User: The target is a TPM domain-containing protein from Gammaproteobacteria: MTVIKRIFTNLFSGWFQLRRSFPAPLLDEISQAIGTGEAQHIGEVRFAIEARLSIVDVLAGVTSRSRAEQVFAEQGVWDTEHNSGILIYLLLAEHRVEIVADRGISRYVEQEQWDAICSRMCKHFAQGLWRQGSLEAINQVHGLLRPYLANLQVSNPNELPDQPIIL

The starting design is an 84-residue minibinder: SRLGRLFRRLFRIQAEIRDLFNEIGWEIIEDAYPWDEDDDEDELFRRRAARVENPRQRRRLRRLQREFYRVLEQILREIERLAA

The predicted pose of the binder on its target:
Amino acid sequence: MTVIKRIFTNLFSGWFQLRRSFPAPLLDEISQAIGTGEAQHIGEVRFAIEARLSIVDVLAGVTSRSRAEQVFAEQGVWDTEHNSGILIYLLLAEHRVEIVADRGISRYVEQEQWDAICSRMCKHFAQGLWRQGSLEAINQVHGLLRPYLANLQVSNPNELPDQPIIL
Amino acid sequence: SRLGRLFRRLFRIQAEIRDLFNEIGWEIIEDAYPWDEDDDEDELFRRRAARVENPRQRRRLRRLQREFYRVLEQILREIERLAA
């Protein structure tokens, strides 16, 4: 996508999409799905939704992946005892989903497995299935974490908030 | 500065397009065309714009889009000039 097309997309596409596709009740369901699944492993899942990139970021060559990594850092997703934070990041204007996993997860789960979840999310969103795409992806993330990060003490310490990050 | 004036003009055009979107009910048109796997954002915008029934609104939207690209091109040239 050319710089001109990217700037147009980030200024005009997704104009109402954040409010219409992710209303407060869905954000609550996302928070609950995160919290419920975290009872079964020590991983800390965060969900971030960004409507669009700034023109400055587009001109600086910021990609959806590099932005997701910035959000991971800025929102403290790294701040876990076992490096077990994971971020699901949505960039609505560019139709991009990224999953960024910390070191405590990456040694067990290949990035290709996260990218497959992202691809499935995008397919659901292409059909307007915002709720289904979001909740299934969260469930799939939990499913990949359970075998390697099982909570032996029966409770998740819940080191990070469950509420989605709205950007 | 010249770059500052160009950005102010760009955002003024954006605000006019935003106001026109509210007038048209653009959110209904966007819902009819959710995320798709096509990555040609110009073609998606043209298809959505073609659904605007009022011909005066449709023409105004296309004019504003052309003006937006014109100003944006000037911004990109100015950035290149300042970097030289």
């Amino acid at each position: 996508m050319t710089v001109i097309k990217r700037i147009f997309t980030n200024l005009f596409s997704g104009w109402f999409q954040l409010r219409r596709s992710f209303p407060a009740p869905l954000l609550d369901e996302i928070s609950q799905a995160i919290g419920t699944g975290e009872a079964q492993h020590i991983g800390e899942v965060r969900f971030a939704i960004e409507a669009r990139l700034s023109i400055v970021d587009v001109l600086a060559g910021v990609t959806s992946r590099s932005r997701a990594e910035q959000v991971f850092a800025e929102q403290g997703v790294w701040d876990t005892e076992h490096n077990s934070g994971i971020l699901i990041y949505l960039l609505l204007a560019e139709h991009r989903v990224e999953i960024v996993a910390d070191r405590g997860i990456s040694r067990y789960v290949e990035q290709e497995q996260w990218d497959a979840i992202c691809s499935r999310m995008c397919k659901h969103f292409a059909q307007g299935l915002w709720r289904q795409g979001s909740l299934e992806a969260i469930n799939q993330v939990h499913g990949l974490l359970r075998p390697y990060l099982a909570n032996l003490q029966v409770s998740n310490p819940n080191e990070l908030p469950d509420q989605p990050i709205i950007l | 500065s010249r770059l500052g004036r160009l950005f102010r003009r760009l955002f003024r055009i954006q605000a006019e397009i935003r106001d026109l979107f509210n007038e048209i009910g653009w959110e209904i048109i966007e819902d009819a065309y959710p995320w798709d796997e096509d990555d040609d954002e110009d073609e998606l915008f043209r298809r959505r714009a073609a659904r605007v029934e009022n011909p005066r609104q449709r023409r105004r939207l296309r004019r504003l889009q052309r003006e937006f690209y014109r100003v944006l091109e000037q911004i990109l040239r100015e950035i290149e000039r300042l970097a030289a």

How does it sit on the target?

Reply: Binder helices 1, 3 and 4 gather around a hydrophobic stretch near the target's N-terminus, made of I4, I7, F8, L11 and F12. Helix 2 runs past target F16 and R20, and binder W35 reaches from a loop in among target L92, H95, V97, C122, F125, A126 and W130. All structures and binding effects here are computed, not measured, and may be mistaken.

User: Take the best design so far as the reference for each variant. What does F45L do?

Reply: It ranks about level with the start, which stays the reference. Both side chains rest against target F8 from helix 3, so this contact appears not to need a ring.

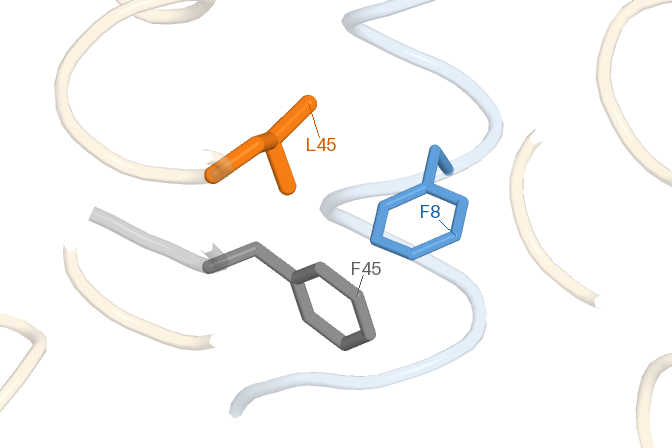
F45L beside target F8, with the old side chain gray, the new one orange and the target blue. In every panel, a dashed line is a polar contact in that particular model; a bond that most other predictions lack is treated as absent in the text.

User: What about Q14A?

Reply: It ranks higher and becomes the reference. On helix 1, glutamine lies against target L11 and F12, while alanine touches only F12. A small nonpolar group probably suits this greasy surface better than an amide, which is costly to shield from water.

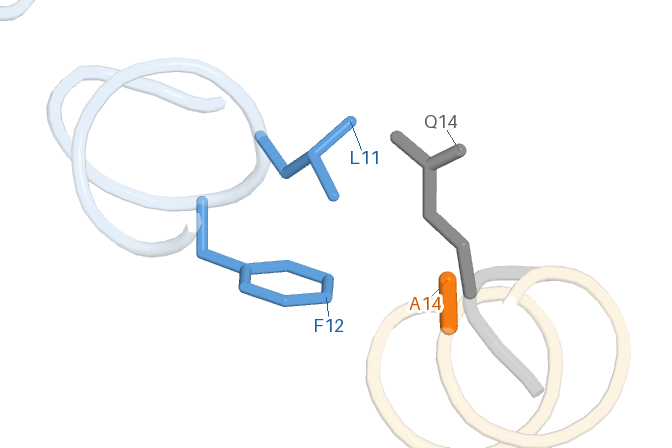
Q14A with target L11 and F12.

User: And E27Q+E41D?

Reply: The ranking hardly moves, so neither is kept. Binder Q27 retains glutamate's contact with target F16 and adds R20. On helix 3, the shorter D41 loses contact with target K5, which forms a salt bridge with binder D42, perhaps in compensation.

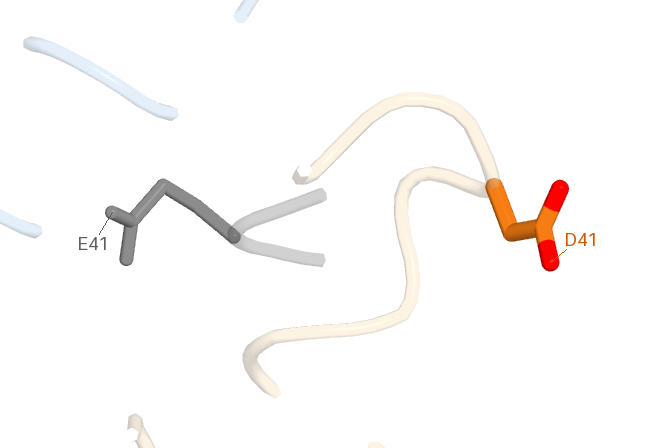
E41D, with the old binder laid onto the new pose.

User: How does A14W+E30Y fare?

Reply: It scores below the reference. Beforehand, binder A14 touches target F12, while binder E30 lies against target F16 and hydrogen-bonds to the backbone of G14. The variant cannot be placed reliably. Crowding by the bulky rings is plausible, but neither mutation can be singled out.

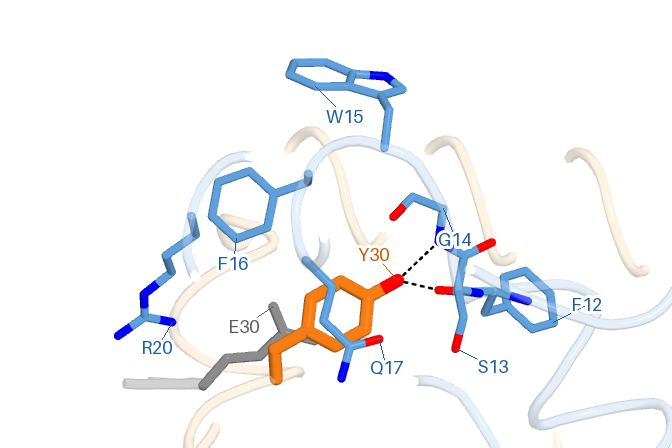
E30Y with nearby target residues, including G14, F16 and R20.

User: What happens with E27Y+Y69T?

Reply: This pair is a predicted loss. Binder Y27 only grazes target F16, against which glutamate was packed. On helix 4, Y69 covers target I4 and F8, whereas the short threonine makes no lasting contact. Either change could be responsible on this evidence.

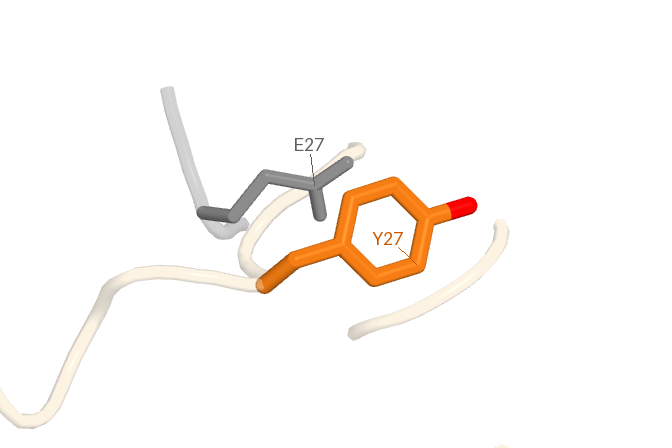
E27Y, with the old binder superimposed on the new pose.

User: And E27Y alone?

Reply: It scores about the same as the reference and is not kept. Tyrosine gives up the contact with target F16, while binder I28 picks up target Q17 and R20. Since this mutation is tolerated alone, Y69T probably accounts for the pair's loss.

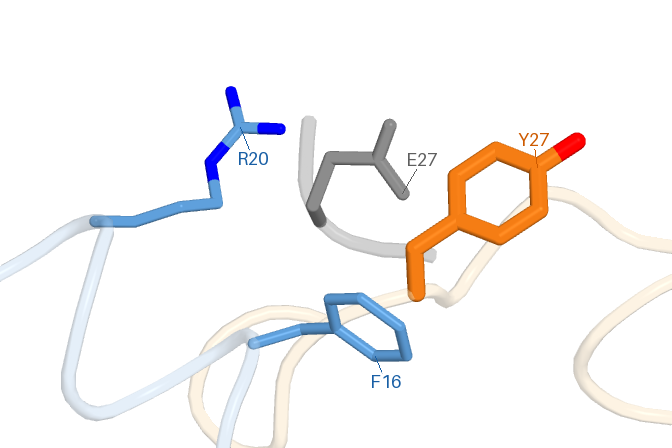
E27Y with target F16 and R20.

User: What does A14W+F68V do?

Reply: The variant is less likely to bind, by the model. In the reference, binder A14 meets target F12, and F68 on helix 4 nestles against target F8, L11 and F12. No dependable arrangement emerges for the variant. Tryptophan may overfill one spot and valine underfill the other, though their effects cannot be separated.

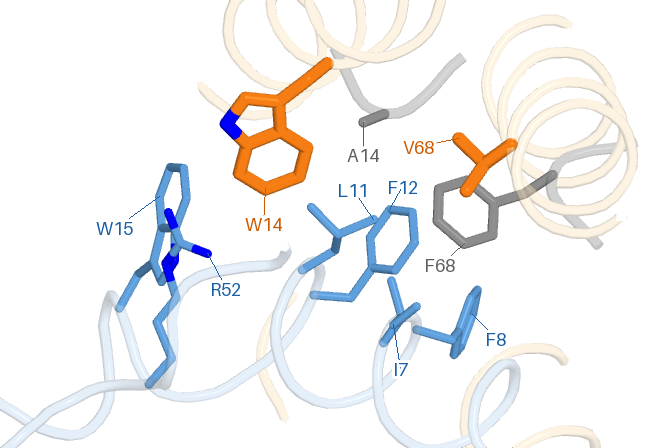
F68V and A14W with target residues including F8, L11 and F12.

User: How about L72K?

Reply: It is predicted to destabilize the complex. Binder L72, on helix 4, sits against target I4 and I7. Where the lysine variant sits is uncertain, but a charge beside those isoleucines would presumably shed water without finding a partner.

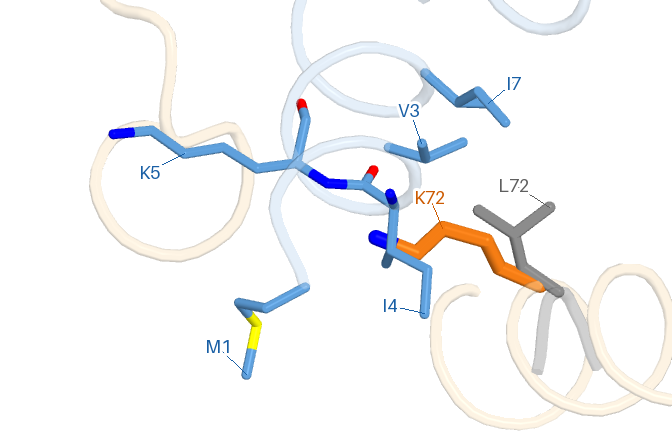
L72K laid onto the earlier design's pose, near target V3, I4 and I7.

User: And E41Y?

Reply: There is no clear predicted change, and the reference stands. Glutamate contacts target K5, while tyrosine lies against target T9 and S13. With aspartate also tolerated, binder position 41 seems undemanding.

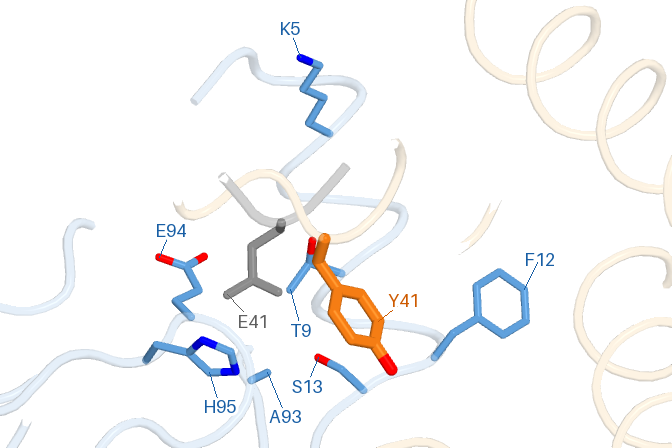
E41Y with target residues including K5, T9 and S13.

User: What comes of E27W+D36N?

Reply: It ranks alongside the reference, so neither mutation is carried forward. Binder position 27 trades target F16 for R20. In the loop, binder D36 has a backbone hydrogen bond to target H95, which asparagine merely brushes. Neither original contact looks essential.

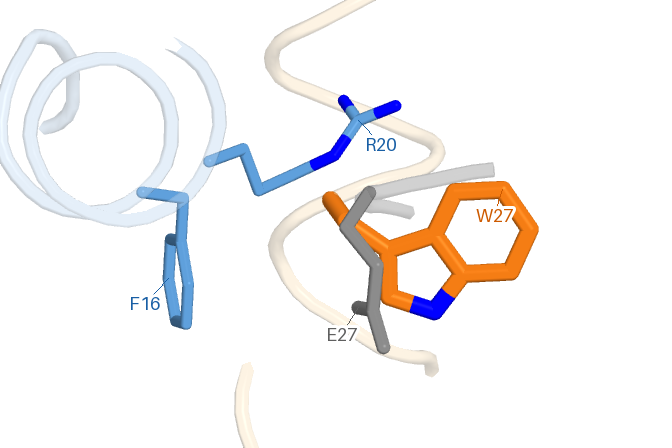
E27W with target F16 and R20.

User: What about F68Y?

Reply: It ranks far lower. Phenylalanine fits against target F8, L11 and F12, and with tyrosine the binder has no trustworthy placement. The only addition is a hydroxyl, which suggests that this hydrophobic site lacks either room or a hydrogen-bond partner for it.

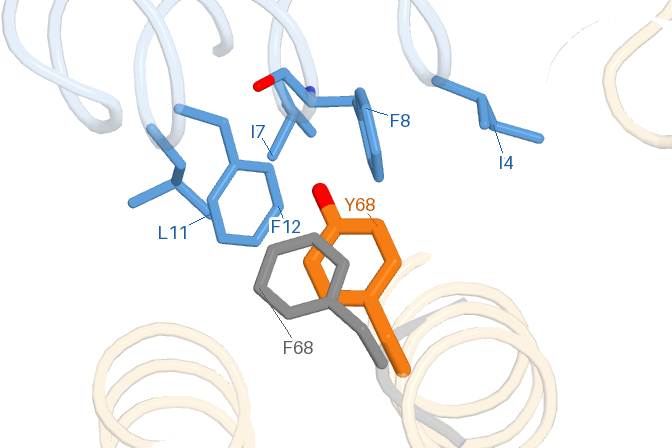
F68Y among target I4, I7, F8, L11 and F12.

User: And L76F?

Reply: The result is roughly a tie, so leucine stays. From helix 4, leucine touches target V3 and I4, and phenylalanine extends that to I7 and L59. Elsewhere, binder E30 loses its hydrogen bond to target G14. Wider contact at one position need not improve the whole design.

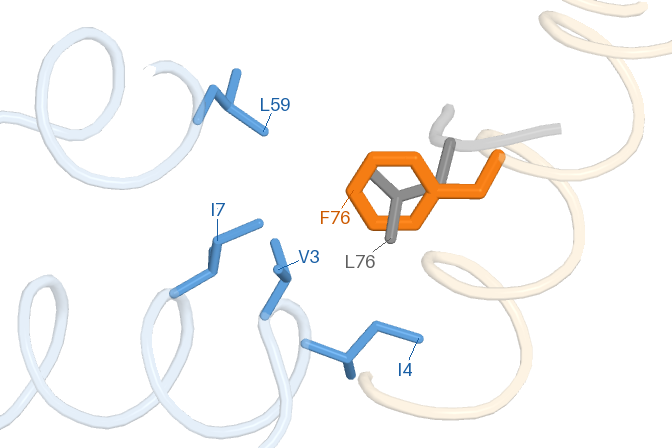
L76F with target V3, I4, I7 and L59.

User: How does E30N compare?

Reply: It scores below the reference. Glutamate reaches from helix 2 to the backbone of target G14 and leans on F16, while the shorter, neutral asparagine only skims target F12 and S13. Binder W26 also loses target F16, and binder D31 loses its salt bridge to target R20. Glutamate's reach and charge may help seat this whole stretch of helix.

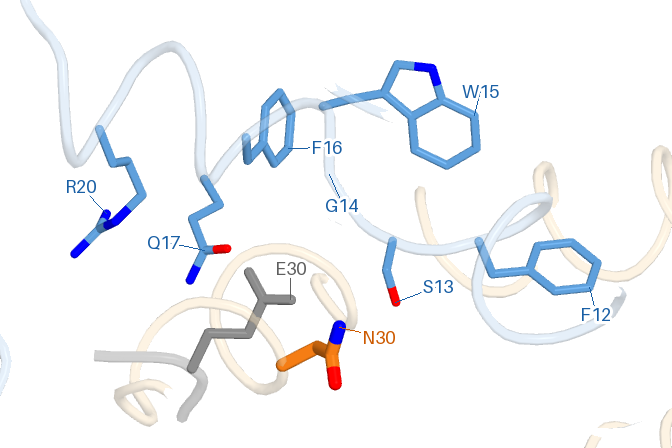
E30N with target residues including F12, S13, G14 and F16.

User: What does Y69K do?

Reply: It brings a large predicted gain and becomes the reference. Tyrosine contacts target I4 and F8, and lysine keeps only I4. New contacts appear elsewhere: binder Y33, E41 and L44 meet target K5, I4 and F8, respectively. Lysine's long, flexible stem may preserve packing that threonine cannot, while letting the surrounding interface settle better than the ring does.

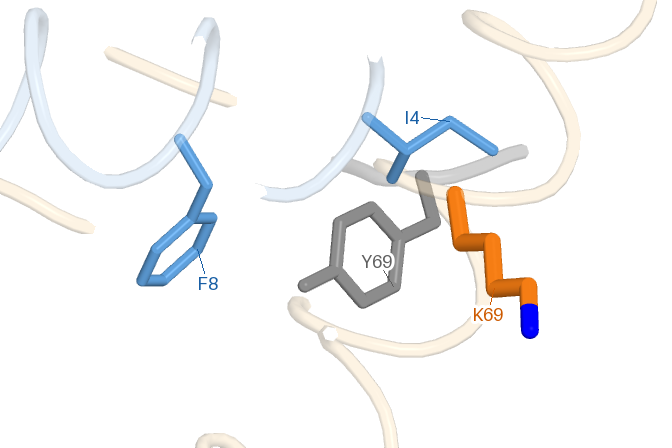
Y69K with target I4 and F8.

User: And R48I+L72A?

Reply: This variant scores above the reference and replaces it. On helix 3, I48 keeps arginine's contact with target F8 but gives up a hydrogen bond to target S13. Binder A72 still touches target I4, though no longer I7. Binder I29 and Y33 gain target F12 and A93, respectively, and binder W35 adds a hydrogen bond to target H95. Smaller nonpolar side chains may allow a closer fit, but the credit belongs to the pair.

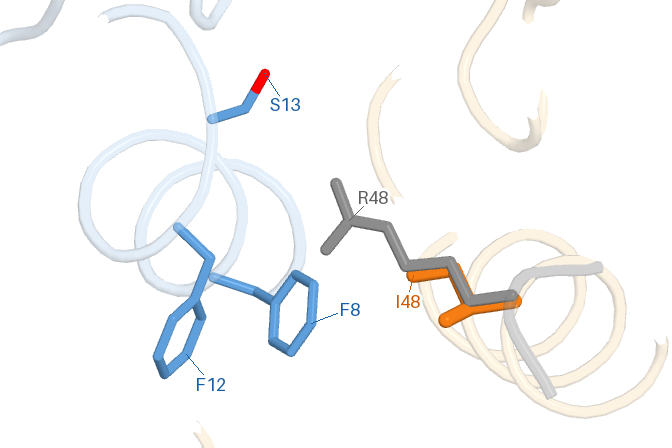
R48I with target F8, F12 and S13.

User: How about F11Y+I79Y?

Reply: Predicted binding is essentially unchanged, and neither is kept. On helix 1, Y11 rests more fully on target L11 than phenylalanine does. On helix 4, Y79 meets target L59 just as isoleucine does. Both sites appear to accommodate tyrosine, unlike binder position 68.

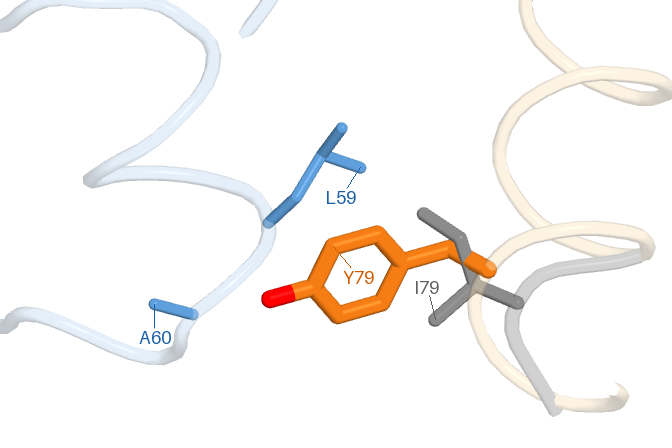
I79Y with target L59 and A60.

User: What happens with A14I+W35L?

Reply: By the model, it is far less likely to bind. Binder I14 keeps target F12 and adds L11. Binder W35 fills the pocket around target L92, F125 and W130 and hydrogen-bonds to target Q17 and H95, but leucine holds none of these contacts. Binder Y33 and P34 also lose their hydrogen bonds to target A93 and H95. Losing the large indole ring is the likelier cause, although W35L is not tested alone.

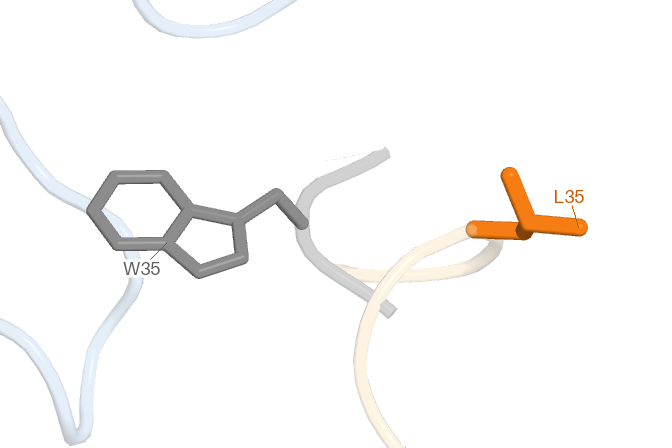
W35L, with the old binder overlaid on the new pose.

User: And R18E+F45L?

Reply: It ranks about even with the reference, which stays. On helix 1, R18 has only glancing contact with target L11 and F12, whereas glutamate settles against F12. Binder L45 again preserves the contact with target F8. The charge reversal may matter little because these partners are uncharged.

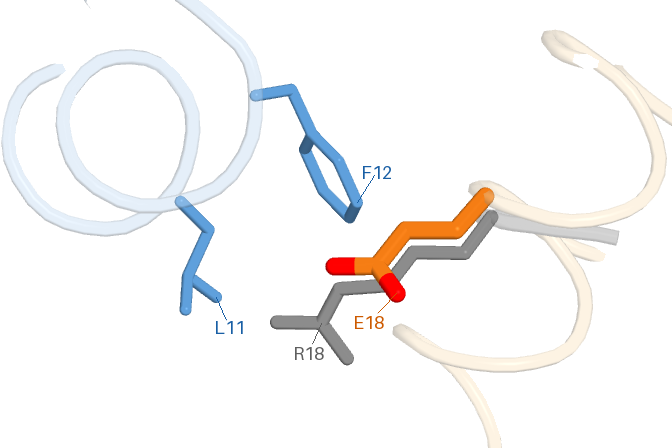
R18E with target L11 and F12.

User: Which design is best overall?

Reply: The one carrying Q14A+R48I+Y69K+L72A, which ranks far above the start and has a confidently predicted interface. Its sequence is: SRLGRLFRRLFRIAAEIRDLFNEIGWEIIEDAYPWDEDDDEDELFRRIAARVENPRQRRRLRRLQREFKRVAEQILREIERLAA

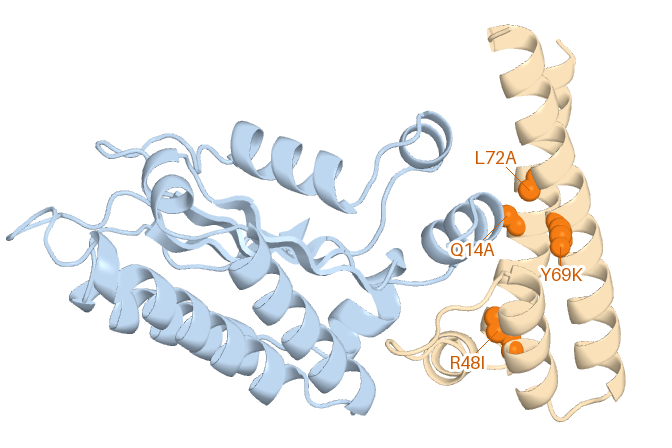
The whole final complex, with the target pale blue, the binder pale orange and the side chains that differ from the start as orange spheres.

User: What does this target want from a binder?

Reply: The predictions favor a close nonpolar fit around target I4, I7, F8, L11 and F12. On the binder, that means phenylalanine at 68, a small alanine at 14, a long, flexible lysine at 69, and I48 together with A72. They also favor keeping binder W35 in its pocket and E30 within reach of the target's G14 backbone. Binder positions 27, 41, 45 and 76 accept substitutions with little effect.

The changes to avoid in the binder are a hydroxyl on the ring at 68, a positive charge at 72, a shorter, neutral residue at 30 and probably threonine at 69. Bulk at 14, tyrosine at 30 and smaller side chains at 35 or 68 also look unfavorable, though that evidence comes only from paired mutations.